Tuning a minibinder against tRNA glutamyl-Q synthetase

The target, tRNA glutamyl-Q synthetase from Acetobacteraceae: MTGFRTRFAPSPTGFLHLGHVVSAMYSRQMAGRDGTFLIRIEDIDTQRCLPRYEDALREDLGWLGIVSDEPVLRQSERRALYLAMRERLHGMGLLYPCTCSRAKVRAEGLGEAPDGSVVYGGACRSHALRSGRIPDAPHVWRLDMQAALERLGGAPGWRNVDGTLCAGQANAFGDVVIGRRESGISYHLCVTCDDALQNVTLVTRGADLLSASGVHRVLQALLGLPSPLYAHHPLLRDETGRKLSKRDGDEGIRTLRAHGFSARDVLGLAGDRLMRALRDEARPEDRPGAVFHAPGNLPGPGDSYSGG

The starting binder, 73 residues long: MKEVRISGIVVRYDEDGFEIRLDEDFEEELDGEEAFLRYIFFQRLKMAKNPEDIEDAIEEYREAIEEYRREAA

The predicted pose of the binder on its target:
């Protein structure tokens, strides 16, 4: 089996919980024996990313035996690279400055994107086109998504590791923020750049981040970056079927450790929670009696398809 | 045609293709980490393109389970 380069890329905005452990274990195991597993600290938001959270997450990952195969990269140390990539998009005429407040964006939004974010109404796009000026006031940088998709000839999709192709959804996100007001960079830009520069070949994500893949495909295509394969794991749930959250604090790694759980106990709990999520979402093809055949055995005109 | 049965997963394969079937033992409860390793193994089997991929997935799973159980003792 071909090995993959994967990564677990936490933001140090809080302490680790079992959901993070599932993501890290999934990424490490999906790389395979001949693959490479990376840890990257996504700390571009200096107001929310705190040194104590980074210290704690490194310590807890070490305690769990979850180790990066290459030196851990920190996004806060790579700012010049991200700014250079943003300037390439700007040079293509695909970025515009936006001075709209959060309240105005919410009030004038065109609906909800697949990730639950507000679709920007475009007020600054039309004004910038008419005036041709960049405002002196503080602003964000937005991608003109329509212009980007016209340049690309449509919204690029992504290929999952199992060979399935997902249609792109980038148009449903609208003019996403590529550069935040304070930093001039954003999650979408930074993750896309780093996945390419670290040669990540399989992007692993929780199902809640699946839809963002379409936005990242647009950025990859515009910047001439490779398209990785994608794999998604289910979100963890508690014993009542509810999604794990900070409100359930007992699922925090530091809390479990303080209560005498060993690293092996914690890894076991993460596995149990994943198996529960899979049972709750199990498809007929993943149950006893199901049959799965080699990919590419599509039915002919006279055949009937059965999803085994 | 080769057939391997391991942890509730039955794989039959040759140069022409493969078939993966889950039997009643698949829903048997495992230790959480072993269950995780079996899940990954099942996913890797679904990705196989040739018999060597199947054999590699089986070998990797057996090694991972053996290592886990050795450390648990």
């Amino acid at each position: 089996m071909t090995g993959f380069r994967t990564r677990f890329a936490p933001s140090p905005t809080g302490f680790l919980h079992l959901g993070h452990v599932v993501s890290a274990m999934y990424s490490r195991q999906m790389a395979g024996r001949d693959g490479t597993f990376l840890i990257r600290i996504e700390d571009i938001d200096t107001q929310r990313c705190l040194p104590r959270y980074e210290d704690a997450l490194r310590e807890d990952l070490g305690w769990l035996g979850i180790v990066s195969d290459e030196p851990v990269l920190r996004q806060s140390e790579r700012r010049a690279l991200y700014l250079a990539m943003r300037e390439r998009l700007h040079g293509m005429g695909l970025l515009y400055p936006c001075t709209c407040s959060r309240a105005k964006v919410r009030a004038e939004g065109l609906g909800e994107a697949p990730d639950g974010s507000v679709v920007y109404g475009g007020a600054c796009r039309s004004h910038a086109l008419r005036s041709g000026r960049i405002p002196d006031a503080p602003h964000v940088w937005r991608l003109d998504m329509q212009a980007a998709l016209e340049r690309l000839g449509g919204a690029p999709g992504w290929r999952n590791v199992d060979g399935t192709l997902c249609a792109g959804q980038a148009n449903a996100f609208g003019d996403v923020v590529i550069g935040r007001r304070e930093s001039g960079i954003s999650y979408h830009l930074c993750v896309t750049c780093d996945d390419a520069l670290q040669n990540v070949t399989l992007v692993t994500r929780g199902a809640d981040l699946l839809s963002a893949s379409g936005v990242h495909r647009v950025l990859q295509a515009l910047l001439g970056l490779p398209s990785p394969l994608y794999a998604h794991h289910p979100l963890l749930r508690d014993e009542t079927g509810r999604k794990l959250s900070k409100r359930d604090g007992d699922e925090g790694i530091r809390t479990l450790r303080a209560h005498g759980f060993s690293a092996r106990d914690v890894l076991g709990l993460a596995g149990d929670r994943l198996m529960r999520a899979l049972r709750d979402e199990a498809r007929p093809e993943d149950r006893p009696g199901a049959v799965f055949h080699a990919p590419g055995n599509l039915p002919g005109p006279g055949d009937s398809y059965s999803g085994g | 045609m080769k057939e391997v049965r391991i942890s509730g997963i039955v794989v039959r394969y040759d140069e022409d293709g493969f078939e993966i079937r889950l039997d009643e033992d698949f829903e048997e409860e495992l230790d959480g980490e072993e269950a995780f390793l079996r899940y990954i193994f099942f996913q890797r089997l679904k990705m196989a393109k040739n018999p060597e991929d199947i054999e590699d997935a089986i070998e990797e799973y057996r090694e991972a389970i053996e290592e886990y159980r050795r450390e648990a003792a």

The binder's third strand pairs with the target's strand around Phe292. Its first helix lies against a largely hydrophobic surface including the target's Tyr26, Met30, Met275 and Leu278, and its second reaches the target's Met1, Arg33 and Arg264. However plausible they seem, all structures and binding effects here are computed, not measured. Each round alters the working design, the best binder so far.

Round 1 makes the swap Ala35Tyr in the first helix, where alanine touches the target's Met275. Would you expect it to loosen the binder's hold?

Result: No, the predicted hold tightens, and Tyr35 is carried forward. The ring keeps Met275 and also reaches the target's Leu278 and Arg279. It probably covers surface that alanine leaves bare, outweighing a few contacts lost elsewhere.

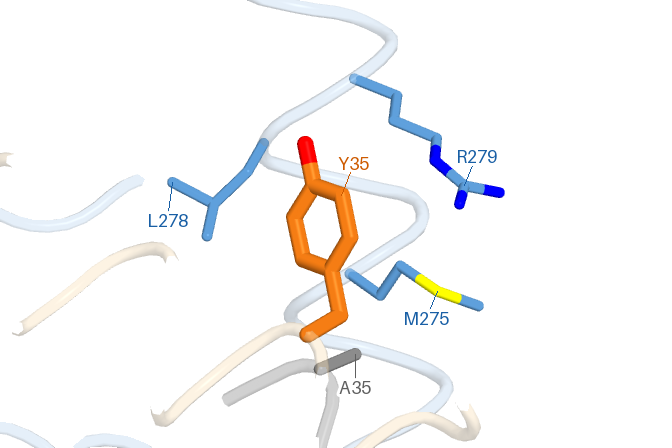
Ala35Tyr beside the target's Met275, Leu278 and Arg279, with the old side chain gray, the new one orange and target residues blue. These views use one predicted model apiece and draw its polar contacts as dashes; the text follows the consensus of the predictions, so the two can differ.

Round 2 combines Phe18Leu, Asp31Tyr and Arg44Leu. Phe18 rests on the target's Phe292 and Ala294, Asp31 grazes its Asp272 and Met275, and Arg44 touches its Met1 and hydrogen-bonds to its Met30 backbone. Should we expect binding to stay intact or change?

Result: Predicted binding changes greatly for the worse, with no reliable placement of the binder. Leucine cannot make arginine's side-chain hydrogen bond, which may matter, but any of the three swaps could be responsible.

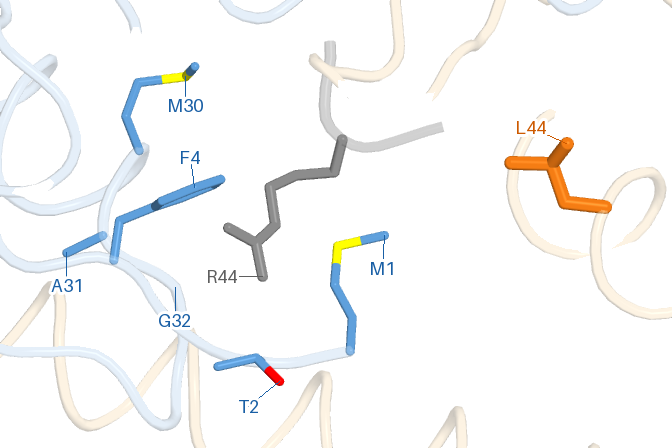
Arg44Leu, overlaid on the earlier pose, near the target's Met1, Met30 and Ala31.

Round 3 pairs Ile20Lys with Met47Ala. Ile20 lies against the target's Phe292, and their backbones hydrogen-bond. Met47 contacts the target's Phe4 and Val161. Does the pair leave affinity intact?

Result: No, predicted affinity drops sharply, and the binding arrangement becomes uncertain. A charge in place of isoleucine's hydrophobic packing is a plausible cause, though this round cannot separate the swaps.

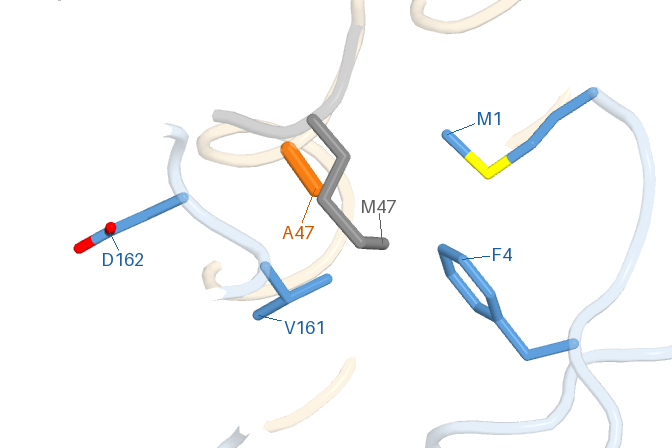
Met47Ala with the target's Met1, Phe4, Val161 and Asp162.

Round 4 tries Ile20Arg, again opposite the target's Phe292, with Phe42Gly, whose original ring leans on the target's Asp286. What do they do to affinity?

Result: They lower it in the prediction, and no dependable pose emerges. Arginine may suit this hydrophobic spot poorly, while glycine removes a ring and could weaken the first helix.

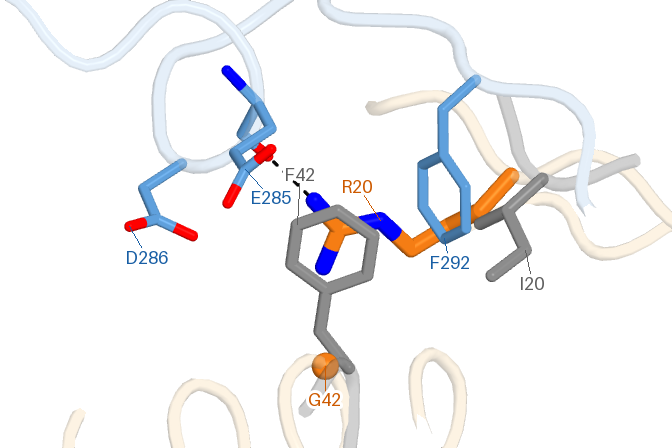
Ile20Arg and Phe42Gly near the target's Glu285, Asp286 and Phe292.

Round 5 makes Asp23His in a loop that only brushes the target's Pro288 and Gly289. Is this version a better binder than the working design?

Result: No, it is predicted to be poorer. Histidine makes the same faint contact. The binder's Lys46 gains a salt bridge to the target's Glu285, but its Phe18, Leu22 and Phe42 each lose a packing partner, so the effect may be indirect.

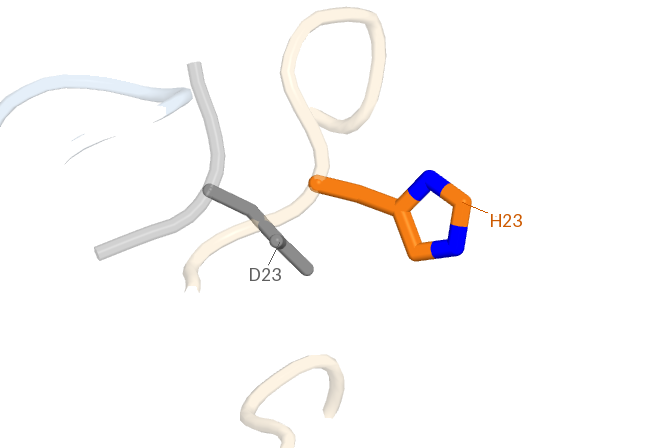
Asp23His, with no target residue close enough to draw.

Round 6 makes Glu60Gln in the second helix. The glutamate lies against the target's Arg33 and hydrogen-bonds to its backbone. Would you expect the hold to loosen?

Result: Yes, the modelled hold loosens. Glutamine touches the target's Gly32 and Arg33, and its hydrogen bond moves to the backbone of the target's Gln29. Since the two side chains are similar in size, losing the negative charge beside an arginine is the likely cost.

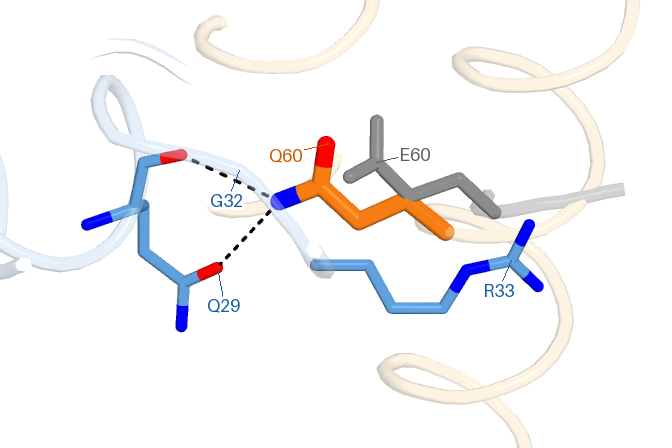
Glu60Gln with the target's Gln29, Gly32 and Arg33.

Round 7 combines Asp23Glu, Leu37Lys and Ala72Lys. The old residues make only glancing contact with the target: Asp23 with Pro288 and Gly289, Leu37 with Gln29, and Ala72 with Arg264. Should binding stay intact or change?

Result: Predicted binding changes for the better, and all three are carried forward. None of the new side chains makes a substantial contact, but the binder shifts. Its Tyr35 gains a hydrogen bond and its Arg38 a salt bridge, both to the target's Asp286, while its Phe18 loses some strand contacts. The shift may explain the gain, but no single swap can be credited.

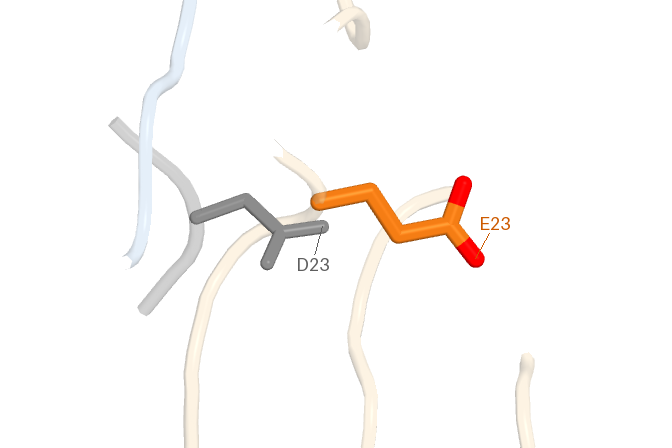
Asp23Glu, with the old binder overlaid on the new pose and no target residue near enough to draw.

Round 8 pairs Met47Ala with Glu52Val. Met47 now touches the target's Met1, Phe4, Met30 and Val161, while Glu52 has no lasting target contact. Is affinity left intact?

Result: No, predicted affinity actually increases, and both swaps stay. Ala47 keeps only Val161, and Val52 makes no lasting contact, so the contacts do not explain the gain. Alanine is evidently tolerated here, which points suspicion in round 3 toward Ile20Lys.

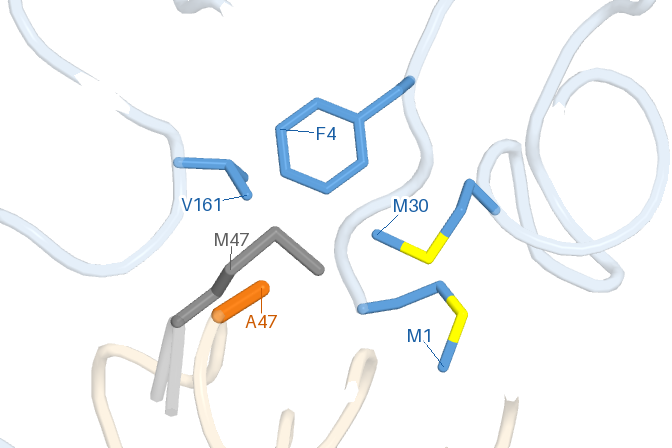
Met47Ala beside the target's Met1, Phe4, Met30 and Val161.

Round 9 tries Asp31Glu and Ala47Pro. Asp31 skims the target's Asp272, and Ala47 sits against its Val161. What happens to affinity?

Result: Computed affinity falls steeply, leaving no trustworthy pose. Proline lacks the backbone hydrogen that a helix uses for bonding and may distort the first helix, although Asp31Glu could contribute.

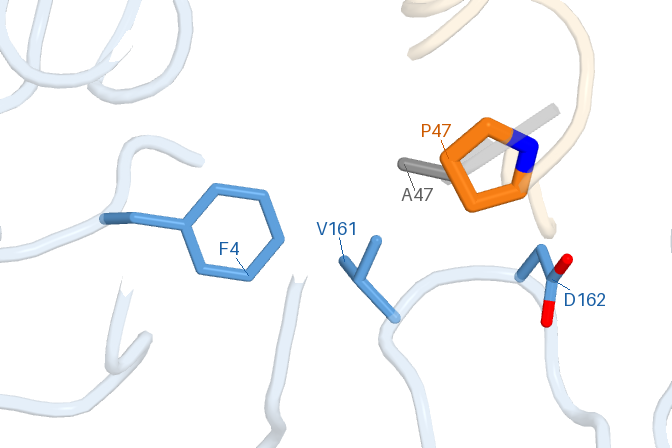
Ala47Pro, overlaid on the earlier pose, near the target's Phe4, Val161 and Asp162.

Round 10 combines Tyr13Phe, Ile20Arg and Glu33Ala. Tyr13 has no regular target contact, and Ile20 still meets the target's Phe292. The binder's Glu33 forms a salt bridge with the target's Arg264 and touches its Leu267. Is this a better binder?

Result: No, it is predicted to be far poorer and cannot be placed with confidence. A positive charge at position 20 again accompanies a loss, though alanine's inability to form the salt bridge may also count.

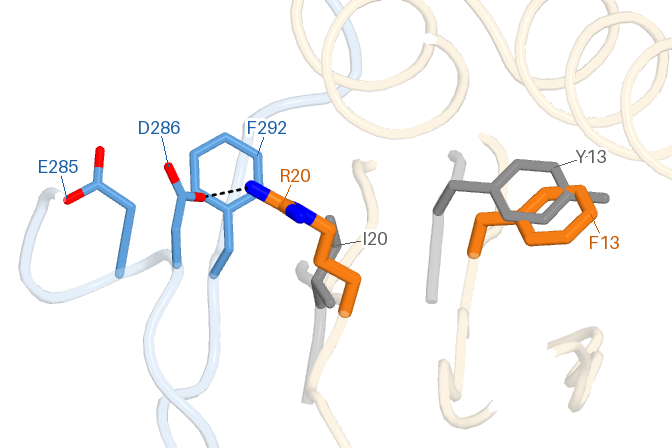
Ile20Arg and Tyr13Phe, shown with the target's Glu285, Asp286 and Phe292.

Round 11 pairs Ile20Phe, opposite the target's Phe292, with Tyr35Val. Tyr35 currently contacts the target's Met275, Leu278 and Asp286, hydrogen-bonding to the last. Would you expect a looser hold?

Result: Yes, the predicted hold is looser. Phe20 preserves the backbone bond and packing with Phe292 and adds the target's Glu285, but Val35 reaches only Met275. The smaller side chain at 35 is the likelier cause, consistent with round 1.

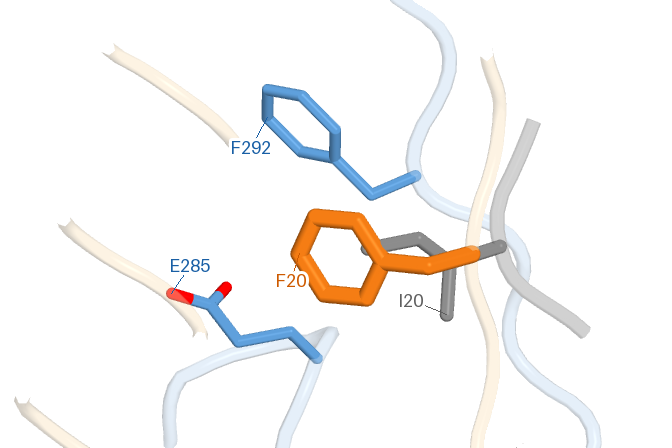
Ile20Phe beside the target's Glu285 and Phe292.

Round 12 makes Lys46Glu and Ala47Gly. Lys46 forms a salt bridge with the target's Glu285 while lying near its Arg283, and Ala47 touches its Val161. Should binding stay intact or change?

Result: Modelled binding becomes much worse, with no convincing pose. Reversing the charge could turn attraction to Glu285 into repulsion, and glycine gives up both a methyl contact and helix stability. Either may be at fault.

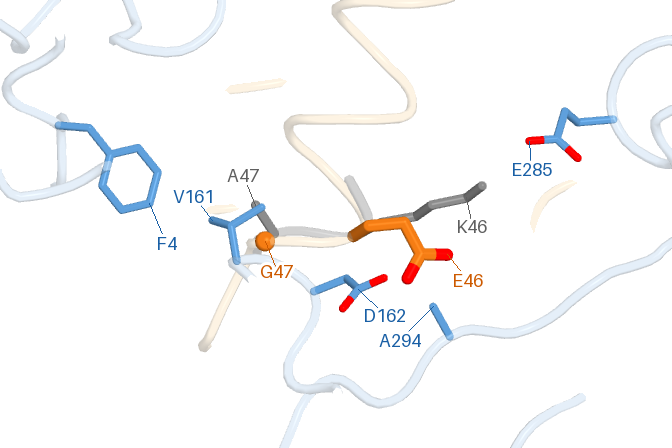
Lys46Glu and Ala47Gly, overlaid on the earlier pose, with the target's Val161, Glu285 and nearby residues.

Round 13 tries Glu24Asp and Gly32Val. Glu24 brushes the target's Pro288, and the backbone of the binder's Gly32 hydrogen-bonds to the target's Asp272. Does affinity survive intact?

Result: No, predicted affinity drops heavily and the pose is uncertain. Glycine lets a backbone approach closely, so branched valine may crowd the target's helix, though it is not tested alone.

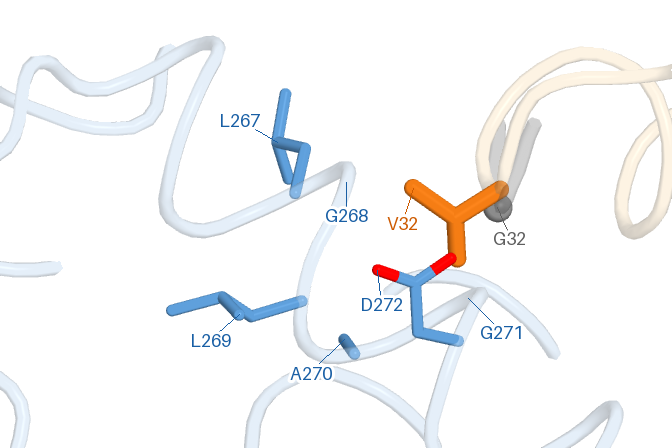
Gly32Val, overlaid on the earlier pose, beside the target's Leu267 through Asp272.

Round 14 makes Arg44Ile alone. Arg44 lies against the target's Met30 and hydrogen-bonds to its backbone. What does the swap do to affinity?

Result: It greatly lowers predicted affinity, and the binder finds no reliable position. Like leucine in round 2, isoleucine has neither arginine's reach nor its hydrogen-bond donors, suggesting that hydrophobic bulk cannot replace this polar anchor.

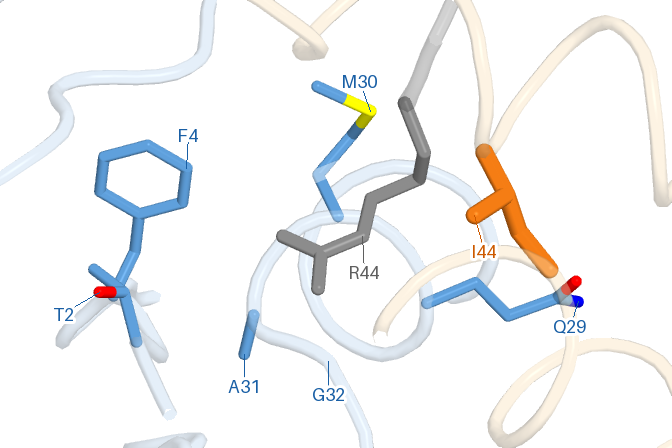
Arg44Ile, overlaid on the earlier pose, near the target's Gln29, Met30 and Ala31.

Round 15 makes Glu23Asp and Lys72Ala, restoring two starting residues. Glu23 grazes the target's Pro288 and Gly289, and Lys72 has no lasting contact. Is this version a better binder?

Result: Yes, it is predicted to be better, and both swaps are kept. Asp23 and Ala72 touch the target only lightly. The binder's Asp56 and Tyr68 gain hydrogen bonds to the target's Met1 backbone and Arg264, while its Gly32 and Tyr35 lose theirs. The benefit seems indirect and cannot be assigned to either swap.

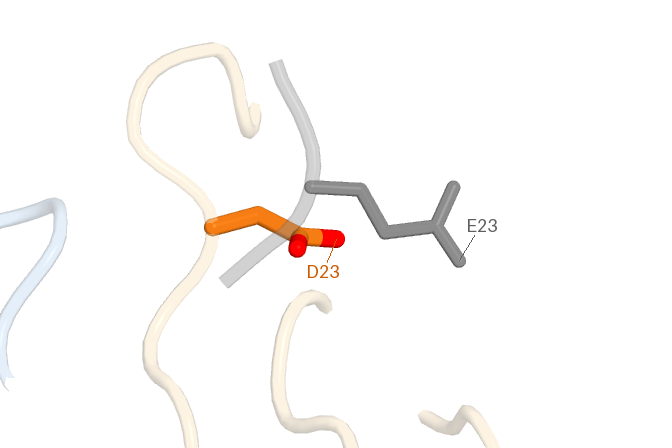
Glu23Asp, with no target residue within drawing distance.

Round 16 pairs Leu22Arg with Ile40Phe. Leu22 touches the target's Asp286 and makes backbone hydrogen bonds with its Gly289 and Ala290. Ile40 nestles among the target's Tyr26, Gln29 and Met30. Would you expect the hold to loosen?

Result: Yes, the predicted hold loosens greatly, with no dependable pose. Arginine might disturb the paired strand, or phenylalanine might overfill isoleucine's space.

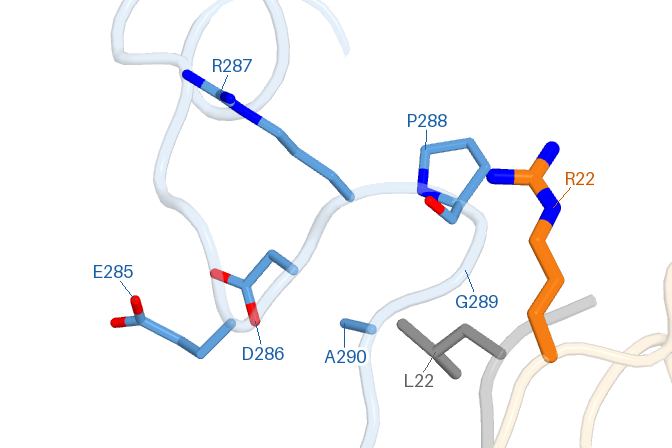
Leu22Arg, overlaid on the earlier pose, beside the target's Glu285 through Ala290.

The best design overall comes from round 15 and carries Ala35Tyr, Leu37Lys, Met47Ala and Glu52Val. It is predicted to bind far better than the start, with a confidently modelled interface.

Its sequence: MKEVRISGIVVRYDEDGFEIRLDEDFEEELDGEEYFKRYIFFQRLKAAKNPVDIEDAIEEYREAIEEYRREAA

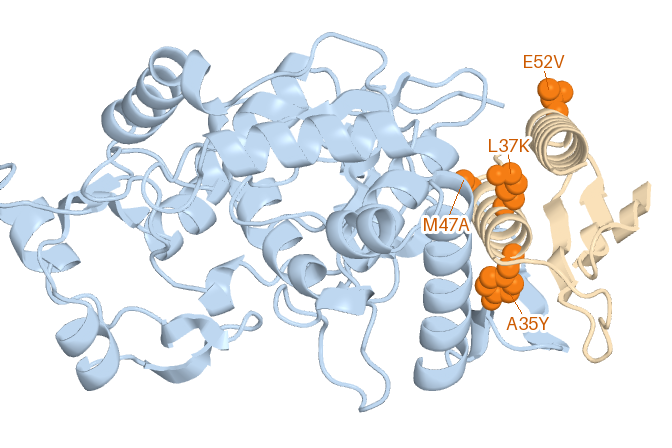
The final complex, with the target pale blue, the binder pale orange and side chains that differ from the start as orange spheres.

The predictions favor a binder that pairs residues 18 to 22 with the target's strand, keeping hydrophobic side chains at 18, 20 and 22. In the first helix they favor a large aromatic at 35, reaching the target's Met275 and Leu278, alongside Phe36, Tyr39 and Ile40, which cover the surface around the target's Tyr26. They also favor arginine at 44 for the target's Met30 backbone and glutamate at 60 beside its Arg33. Alanine suffices at 47, and aspartate is preferred at 23.

The clearest swaps to avoid are Arg44Ile, Glu60Gln and Asp23His, each predicted to weaken binding on its own. With less certainty, because they appear only in combinations, the predictions discourage positive charge at 20 or 22, valine at 32 or 35, phenylalanine at 40, negative charge at 46, and proline or glycine in the first helix at 42 or 47.